The target is the Vps25 subunit of the ESCRT-II complex from Agaricomycetes.

Target sequence: MARLTPTGYLLPSIHSVPPFFTEQPNPTTQATLTEQWTRLILSYARHRRLFFIRIEDAETTGGDWDEVLRNEQINRRVMPAHLSSLLATLVAKNLAVYEPPKQTRSVLLFWRSPEEWGETLHEWATSTGQLNTILTFYEIEDPPVPSPLSGIPTALLRKAIASLSKTGRAQIIGAADGEGVRLFAGTGK

Starting binder: MSESELRAELAEEMRKFVKLAKEGQEKEAWALAEEFFGPNAPDNTLQDYVMLAEFILEELEND

Computed backbone of the complex, before any changes:
Amino acid sequence: MARLTPTGYLLPSIHSVPPFFTEQPNPTTQATLTEQWTRLILSYARHRRLFFIRIEDAETTGGDWDEVLRNEQINRRVMPAHLSSLLATLVAKNLAVYEPPKQTRSVLLFWRSPEEWGETLHEWATSTGQLNTILTFYEIEDPPVPSPLSGIPTALLRKAIASLSKTGRAQIIGAADGEGVRLFAGTGK
Amino acid sequence: MSESELRAELAEEMRKFVKLAKEGQEKEAWALAEEFFGPNAPDNTLQDYVMLAEFILEELEND
């Protein structure tokens, strides 16, 4: 029985099935449920434009992830150890990355890939006449007129720029405290 | 045993479980449920595991 959350997300019917919220001993069953959880996490993140999920979100009532990681109607929640396993799976599949590095409690989610974010960035710069100018990371992350890039974390923006650089469409400019980027039209080939 | 064979065997076991539960064979259904799902939440009912099994069957058969 699918349920609409207060934020307007349609939860899948499996979210109302109590055993969905616990790890399963059969490996094939567990793999099936893990696939459903990782799809749900990424889909919900896209819906809300959430870039991060942390293990403590499993215990944060009223937090950004509470309507997904908990179902109060059946008195179930994803426990921190279970969420930790789900995050590790997302990272193993290249659907997230531990951010900051050298820890395993928080991940940056790729509900849109770095390559897709790169194309979004390039399309925005093209449509707003900003090719061949120097844009600071701040101007991209928090522009005066909201854009598809608004709110993008710096770590993800760097990956998006790296993707464009592989095709000669971006160049990082400046020192560590004043970083910016120049975006170019492609070769047109 | 291949991944395809493991999935087919799980599907067959899930069909057996669902049939037993729907036919009212609760003791036998619970024996299978404990074997495959294990005791992981004290409030889970037989019907809760039937719903899980039916979902898994749909996923395995539609792959």
């Amino acid at each position: 029985m699918a349920r609409l959350t207060p934020t307007g997300y349609l939860l899948p019917s499996i979210h109302s099935v109590p055993p969905f919220f616990t790890e399963q001993p059969n490996p094939t069953t567990q793999a099936t449920l893990t696939e459903q959880w990782t799809r749900l996490i990424l889909s919900y993140a896209r819906h809300r434009r959430l870039f991060f999920i942390r293990i403590e979100d499993a215990e944060t009532t009223g937090g950004d992830w509470d309507e997904v990681l908990r179902n109060e109607q059946i008195n179930r929640r994803v426990m921190p150890a279970h969420l930790s396993s789900l995050l590790a799976t997302l990272v193993a599949k290249n659907l997230a990355v531990y951010e900051p590095p050298k820890q395993t409690r928080s991940v940056l989610l790729f509900w849109r890939s770095p390559e897709e974010w790169g194309e979004t960035l390039h399309e925005w710069a093209t449509s707003t006449g900003q090719l061949n100018t120097i844009l600071t990371f701040y101007e991209i992350e928090d522009p005066p007129v909201p854009s598809p890039l608004s709110g993008i974390p710096t770590a993800l923006l760097r990956k998006a720029i790296a993707s464009l650089s592989k095709t000669g469409r971006a160049q990082i400019i400046g020192a560590a405290d004043g970083e910016g980027v120049r975006l170019f039209a492609g070769t047109g080939k | 045993m291949s991944e395809s064979e493991l999935r087919a065997e799980l599907a067959e076991e899930m069909r057996k479980f669902v049939k037993l539960a729907k036919e009212g064979q609760e003791k036998e259904a619970w024996a299978l449920a404990e074997e495959f799902f294990g005791p992981n939440a004290p409030d889970n009912t037989l019907q809760d595991y039937v719903m899980l099994a039916e979902f898994i069957l749909e996923e395995l058969e539609n792959d």

Nothing here has been measured: every structure and every effect on binding is a prediction.

## Variant 1

Q: Following A41F in a binder loop and F55Y in helix 3, how does predicted binding compare with the baseline, the best design so far?

A: It is weaker. Y55 keeps the contacts with target I14 and Q36 and adds a hydrogen bond to Q36, while position 41 goes from grazing target R76 to grazing T22. Binder N44 and E59 lose contact with target P19 and T32, perhaps outweighing gains elsewhere. The starting design remains the baseline.

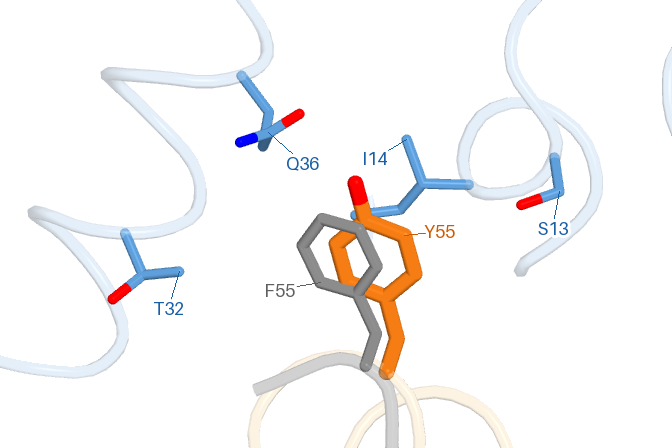
F55Y near target I14 and Q36, with the old side chain gray, the new one orange and target residues blue. Only one of the repeated predictions is pictured each time, with dashes for its possible hydrogen bonds; the text follows the consensus of the predictions, so the two can differ.

## Variant 2

Q: Do A41F and F55Y, joined by L52F in helix 3, reduce predicted affinity?

A: No, they raise it, and all three are kept. Only L52F separates this from variant 1, so it makes the difference in this setting. Leucine touches target P19 and L33, whereas the broader ring reaches P19, F20, Q24 and T29, probably filling the space better. F41 now rests against target T22, and Y55 again bonds to Q36.

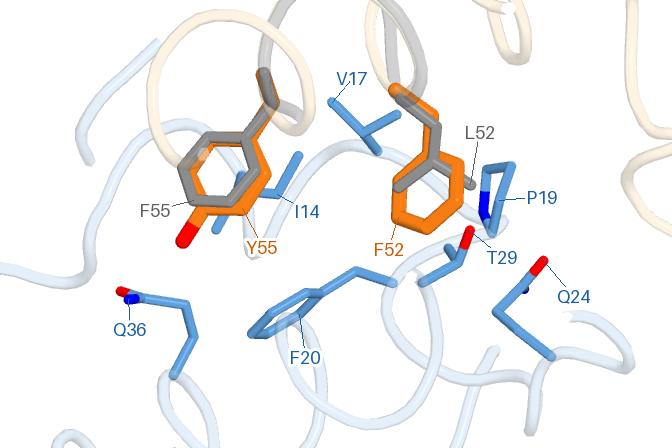
L52F and F55Y among target I14, P19, F20, Q24, T29 and Q36.

## Variant 3

Q: What's the verdict on D43I in the loop and D48M in helix 3?

A: Unfavourable, with much weaker predicted binding and no reliable placement on the target. In the baseline, D43 lies near target R76 and D48 against P18. Removing both acids may cost attraction to the arginine. Both aspartates stay.

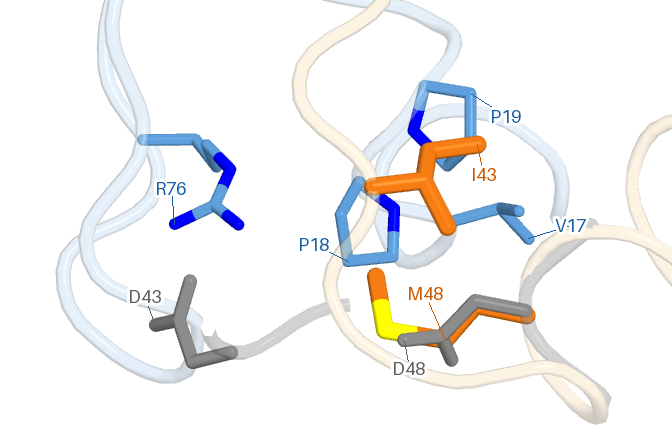
D48M and D43I overlaid on the earlier pose, near target P18, P19 and R76.

## Variant 4

Q: Would F37L in helix 2 and D48I help or hurt the predicted interaction?

A: Hurt, considerably. Position 37 skims target Q24 and P25 either way. I48 adds target P19 to its P18 contact, but binder I56 loses target T29. The contacts do not readily explain so large a drop, and the baseline stands.

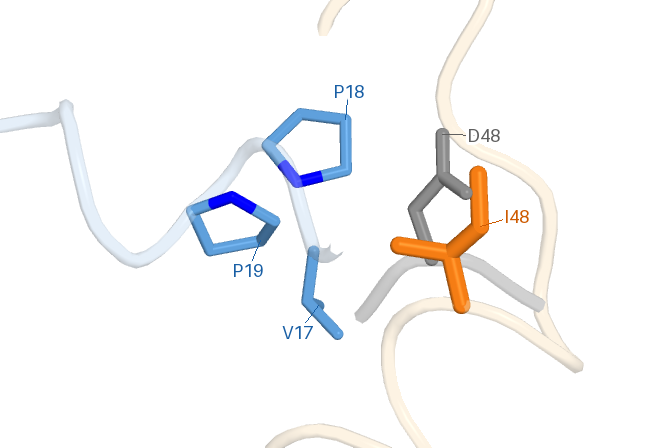
D48I beside target V17, P18 and P19.

## Variant 5

Q: Following F52Y and Y55Q, how does the binder compare with the baseline?

A: It is predicted to bind far worse and has no dependable pose. A hydroxyl at 52 may be hard to accommodate near target P19 and F20, while glutamine gives up the ring that lies against target I14. Either could be responsible, and neither is kept.

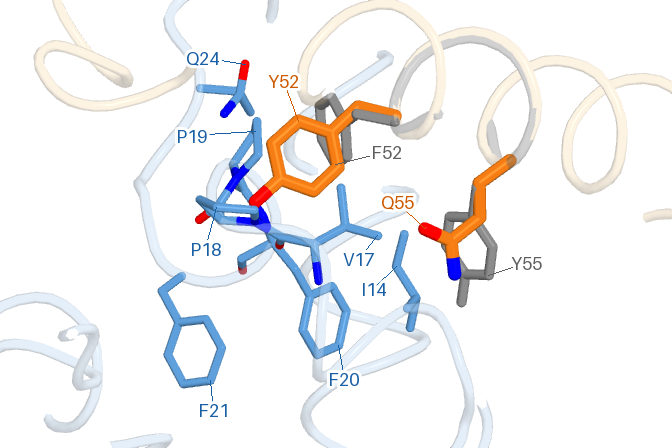
F52Y and Y55Q overlaid on the earlier pose, near target I14, P19, F20 and Q24.

## Variant 6

Q: Do K16E in helix 1, F41Y in the loop and E59N in helix 3 reduce predicted affinity?

A: No, they raise it, giving a new baseline. Position 16 makes no lasting target contact before or after. Y41 only brushes target T22 and R76, where F41 sat against T22. The shorter, neutral N59 packs less against target Q36 but retains the hydrogen bond to it and the T32 contact. These changes leave the gain unexplained.

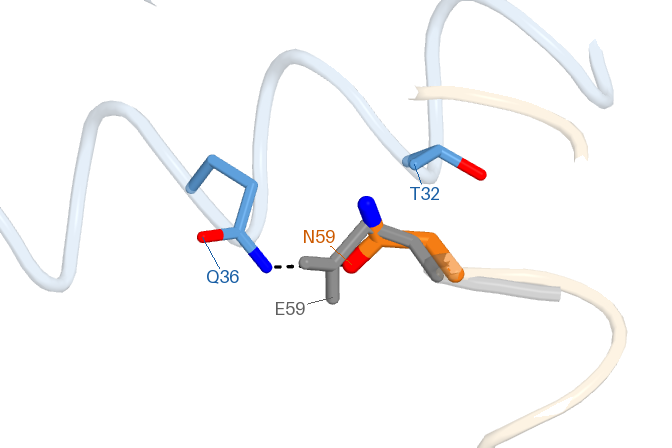
E59N beside target T32 and Q36.

## Variant 7

Q: What's the verdict on L6P and L10F in helix 1, together with Y55R?

A: Strongly unfavourable for predicted binding, so all are dropped. F10 adds target N26 to leucine's T28 and T29 contacts. R55 still touches target I14 and bonds to S13, but abandons Q36. Position 6 loses its faint touch on target T28, and proline may also distort the helix.

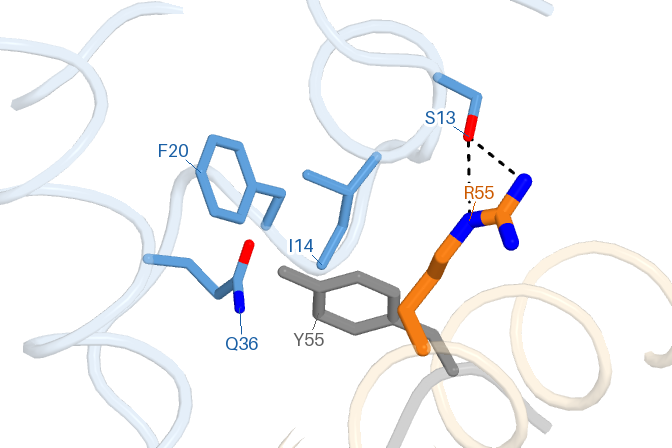
Y55R near target S13, I14, F20 and Q36.

## Variant 8

Q: Would R7K in helix 1, F36L in helix 2 and Y55E help or hurt?

A: They are predicted to hurt badly, leaving the binding position uncertain. In the baseline, which stays, R7 only grazes target T28, and F36 skims Q24, P25 and N26. Losing the Y55 ring from target I14 and Q36 is a plausible cause, although F36 may also support the binder's fold.

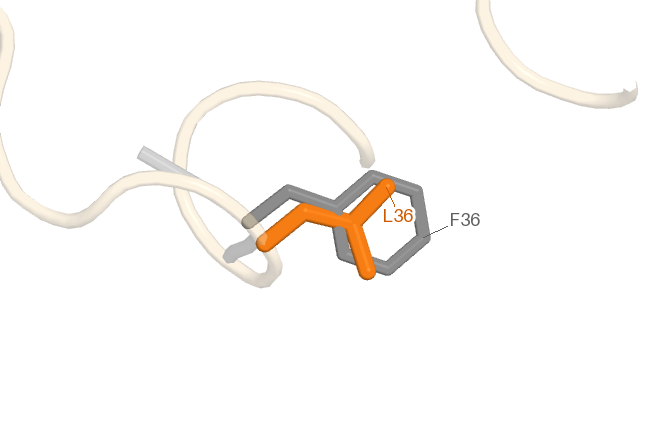
F36L overlaid on the earlier pose, with no target residue close enough to draw.

## Variant 9

Q: Following N44Y in the loop and D48L and Y49E in helix 3, how does predicted binding compare with the baseline?

A: It is far weaker, with no convincing complex, and the baseline holds. The original residues bond to target R76 (N44) and touch P18 (D48) and P19 (Y49). Aromatic rings pair well with proline, so a charged glutamate is probably a poor replacement for Y49.

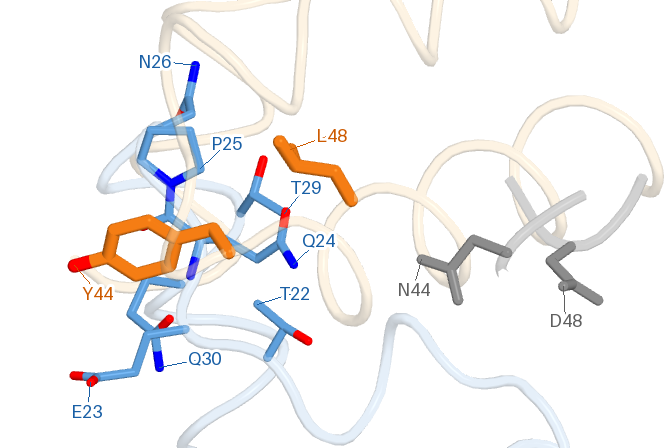
N44Y and D48L overlaid on the earlier pose, with target T22 to N26, T29 and Q30.

## Variant 10

Q: Do Y41F, D43G and Y55D reduce predicted affinity?

A: Yes, sharply, and no trustworthy pose emerges. F41 has served in an earlier baseline, so suspicion falls on the others. Glycine removes the acid near target R76, and a short aspartate is unlikely to span target I14 and Q36 as tyrosine does. None is carried forward.

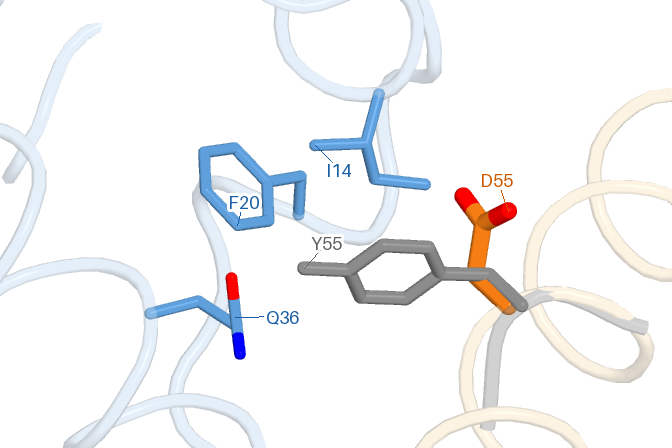
Y55D overlaid on the earlier pose, near target I14, F20 and Q36.

## Variant 11

Q: What's the verdict on L10Y and D43N?

A: Unfavourable: predicted binding weakens, and both are discarded. Y10 keeps target T28 and T29, reaches N26 and hydrogen-bonds to T29. However, binder F52 loses target F20, and N43 remains close to target R76 without a charge to attract it. Either may offset the new bond.

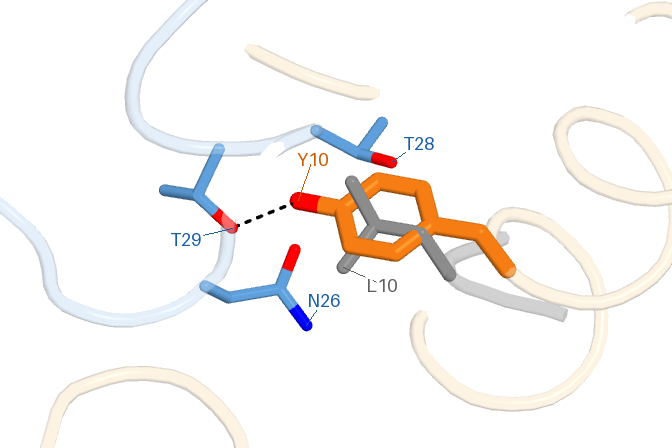
L10Y beside target N26, T28 and T29.

## Variant 12

Q: Would Y41W and F52L help or hurt the predicted interaction?

A: Hurt, by a wide margin, so the baseline stays. W41 presses against target R76, which tyrosine only brushes. L52 keeps target P19 and L33 and gains V17, but loses F20, Q24 and T29, while binder N59 loses its bond to target Q36. This fits variant 2's preference for phenylalanine at 52.

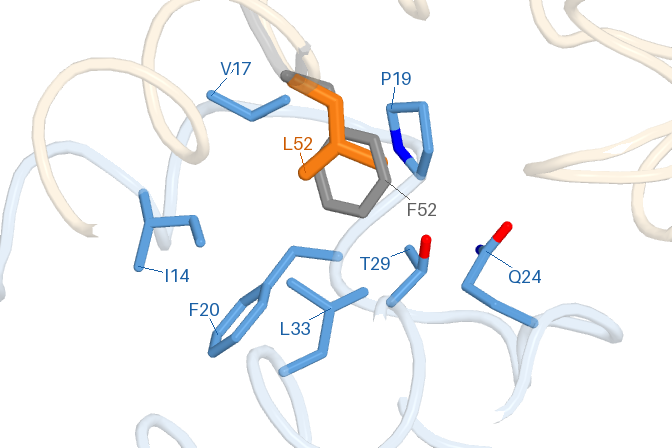
F52L among target V17, P19, F20, Q24, T29 and L33.

## Variant 13

Q: Following L6I and Y41L, how does the binder compare with the baseline?

A: It is predicted to bind comparably, and the baseline is retained. Position 6 still just grazes target T28. L41 settles against target T22 more closely than tyrosine, while binder L10 loses target T29. Both substituted positions appear to tolerate some variation.

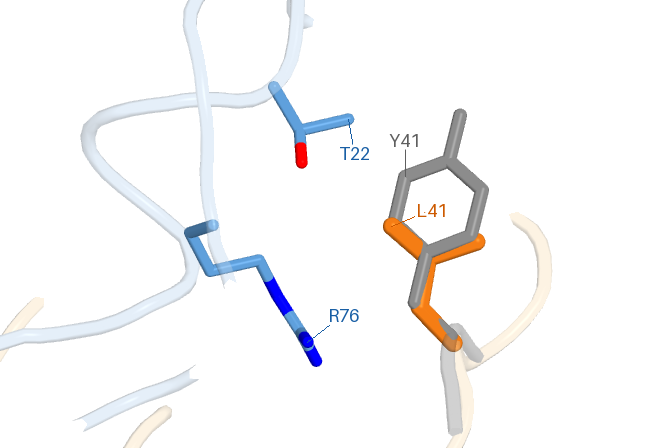
Y41L near target T22 and R76.

## Variant 14

Q: Do L10A, F37M and D43P reduce predicted affinity?

A: Yes, greatly, and none is kept. The small A10 holds target T28 but loses T29, as does binder I56. Position 37 still only skims target Q24 and P25. The backbone of P43 bonds to target R76, but that may not make up for the missing charge.

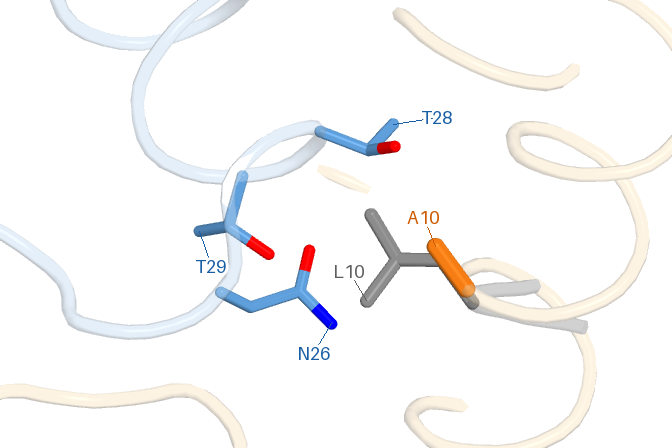
L10A near target N26, T28 and T29.

## Variant 15

Q: What's the verdict on L10N, N44F and D48E?

A: Very unfavourable for predicted binding, leaving the baseline in place. N10 keeps target T28 and swaps packing against T29 for a hydrogen bond. F44 gives up the bond to target R76 to lie against P18 and P19, and E48 touches P18 as aspartate does. The lost arginine bond is one possible cause.

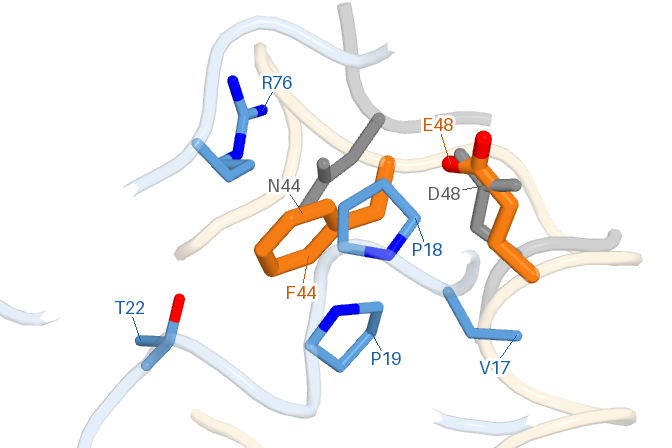
N44F and D48E near target P18, P19 and R76.

## Variant 16

Q: Would L10N with M51R in helix 3 help or hurt the predicted interaction?

A: Help, and both enter the baseline. N10 again touches target T28 and bonds to T29, an amide being a good partner for threonine. R51 lies against target V17 as methionine does, probably through its long aliphatic stem. Neither can be credited alone, but the result suggests that variant 15 suffers from its other substitutions.

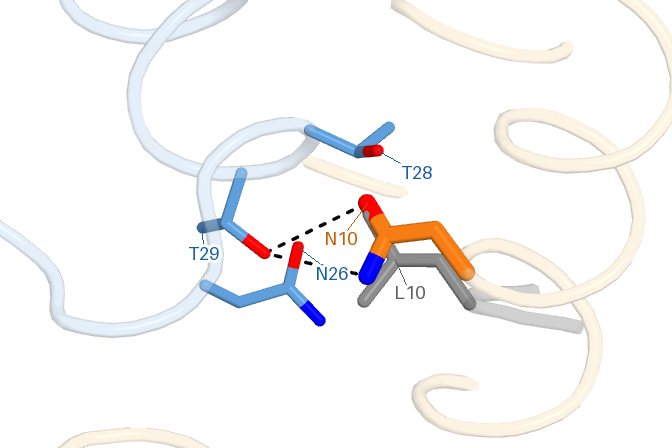
L10N beside target N26, T28 and T29.

## Variant 17

Q: Following N10F and F52A, how does predicted binding compare with the baseline?

A: It is far weaker, with no reliable docking, and both are rejected. Phenylalanine cannot make N10's side-chain bond to target T29. Alanine probably leaves a gap where F52 meets target P19, F20, Q24 and T29.

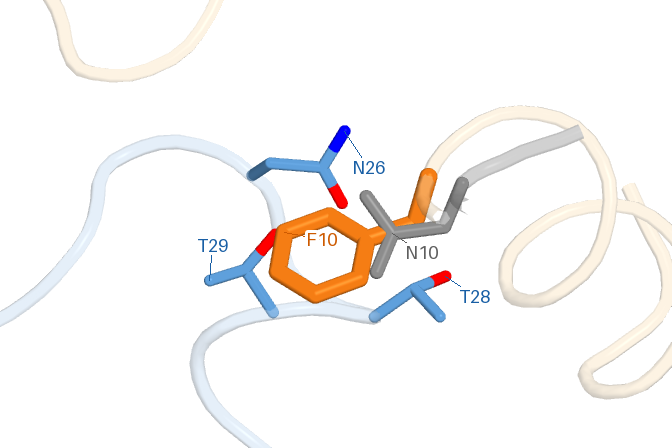
N10F overlaid on the earlier pose, near target N26, T28 and T29.

## What the predictions favor

The best design is variant 16, carrying L10N, K16E, A41Y, M51R, L52F, F55Y and E59N. It has a confidently modelled interface and is predicted to bind far better than the start.

Final binder: MSESELRAENAEEMREFVKLAKEGQEKEAWALAEEFFGPNYPDNTLQDYVRFAEYILENLEND

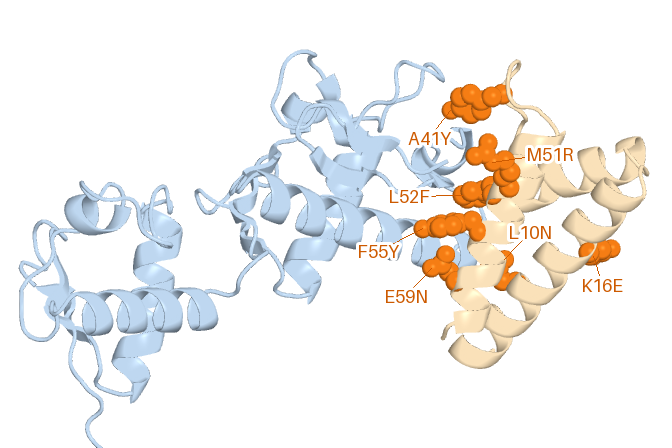
The final complex, with the target pale blue, the binder pale orange and side chains that differ from the start as orange spheres.

Binder helix 3 carries most of the interface, and the clearest preference is phenylalanine at 52, against target P19, F20, Q24 and T29. Tyrosine at 55 covers target I14 and F20 and bonds to Q36, though it brings no gain in variant 1. Around these, D48, Y49 and R51 meet target P18, P19 and V17, I56 supplies a hydrophobic contact with T29 and T32, and N59 offers an amide to Q36.

The predictions favor polar partners on the flanks. Binder N10 and E13 bond to target T29 and N26. In the loop, D43 forms a salt bridge and N44 a hydrogen bond with target R76, while position 41, beside target T22, seems to accept tyrosine or leucine.

They argue against shrinking F52, putting charged or small polar residues at 55, and replacing D43, N44 or D48, even when the replacement adds contacts. Because these substitutions come in combinations, each warning is an inference about the individual position.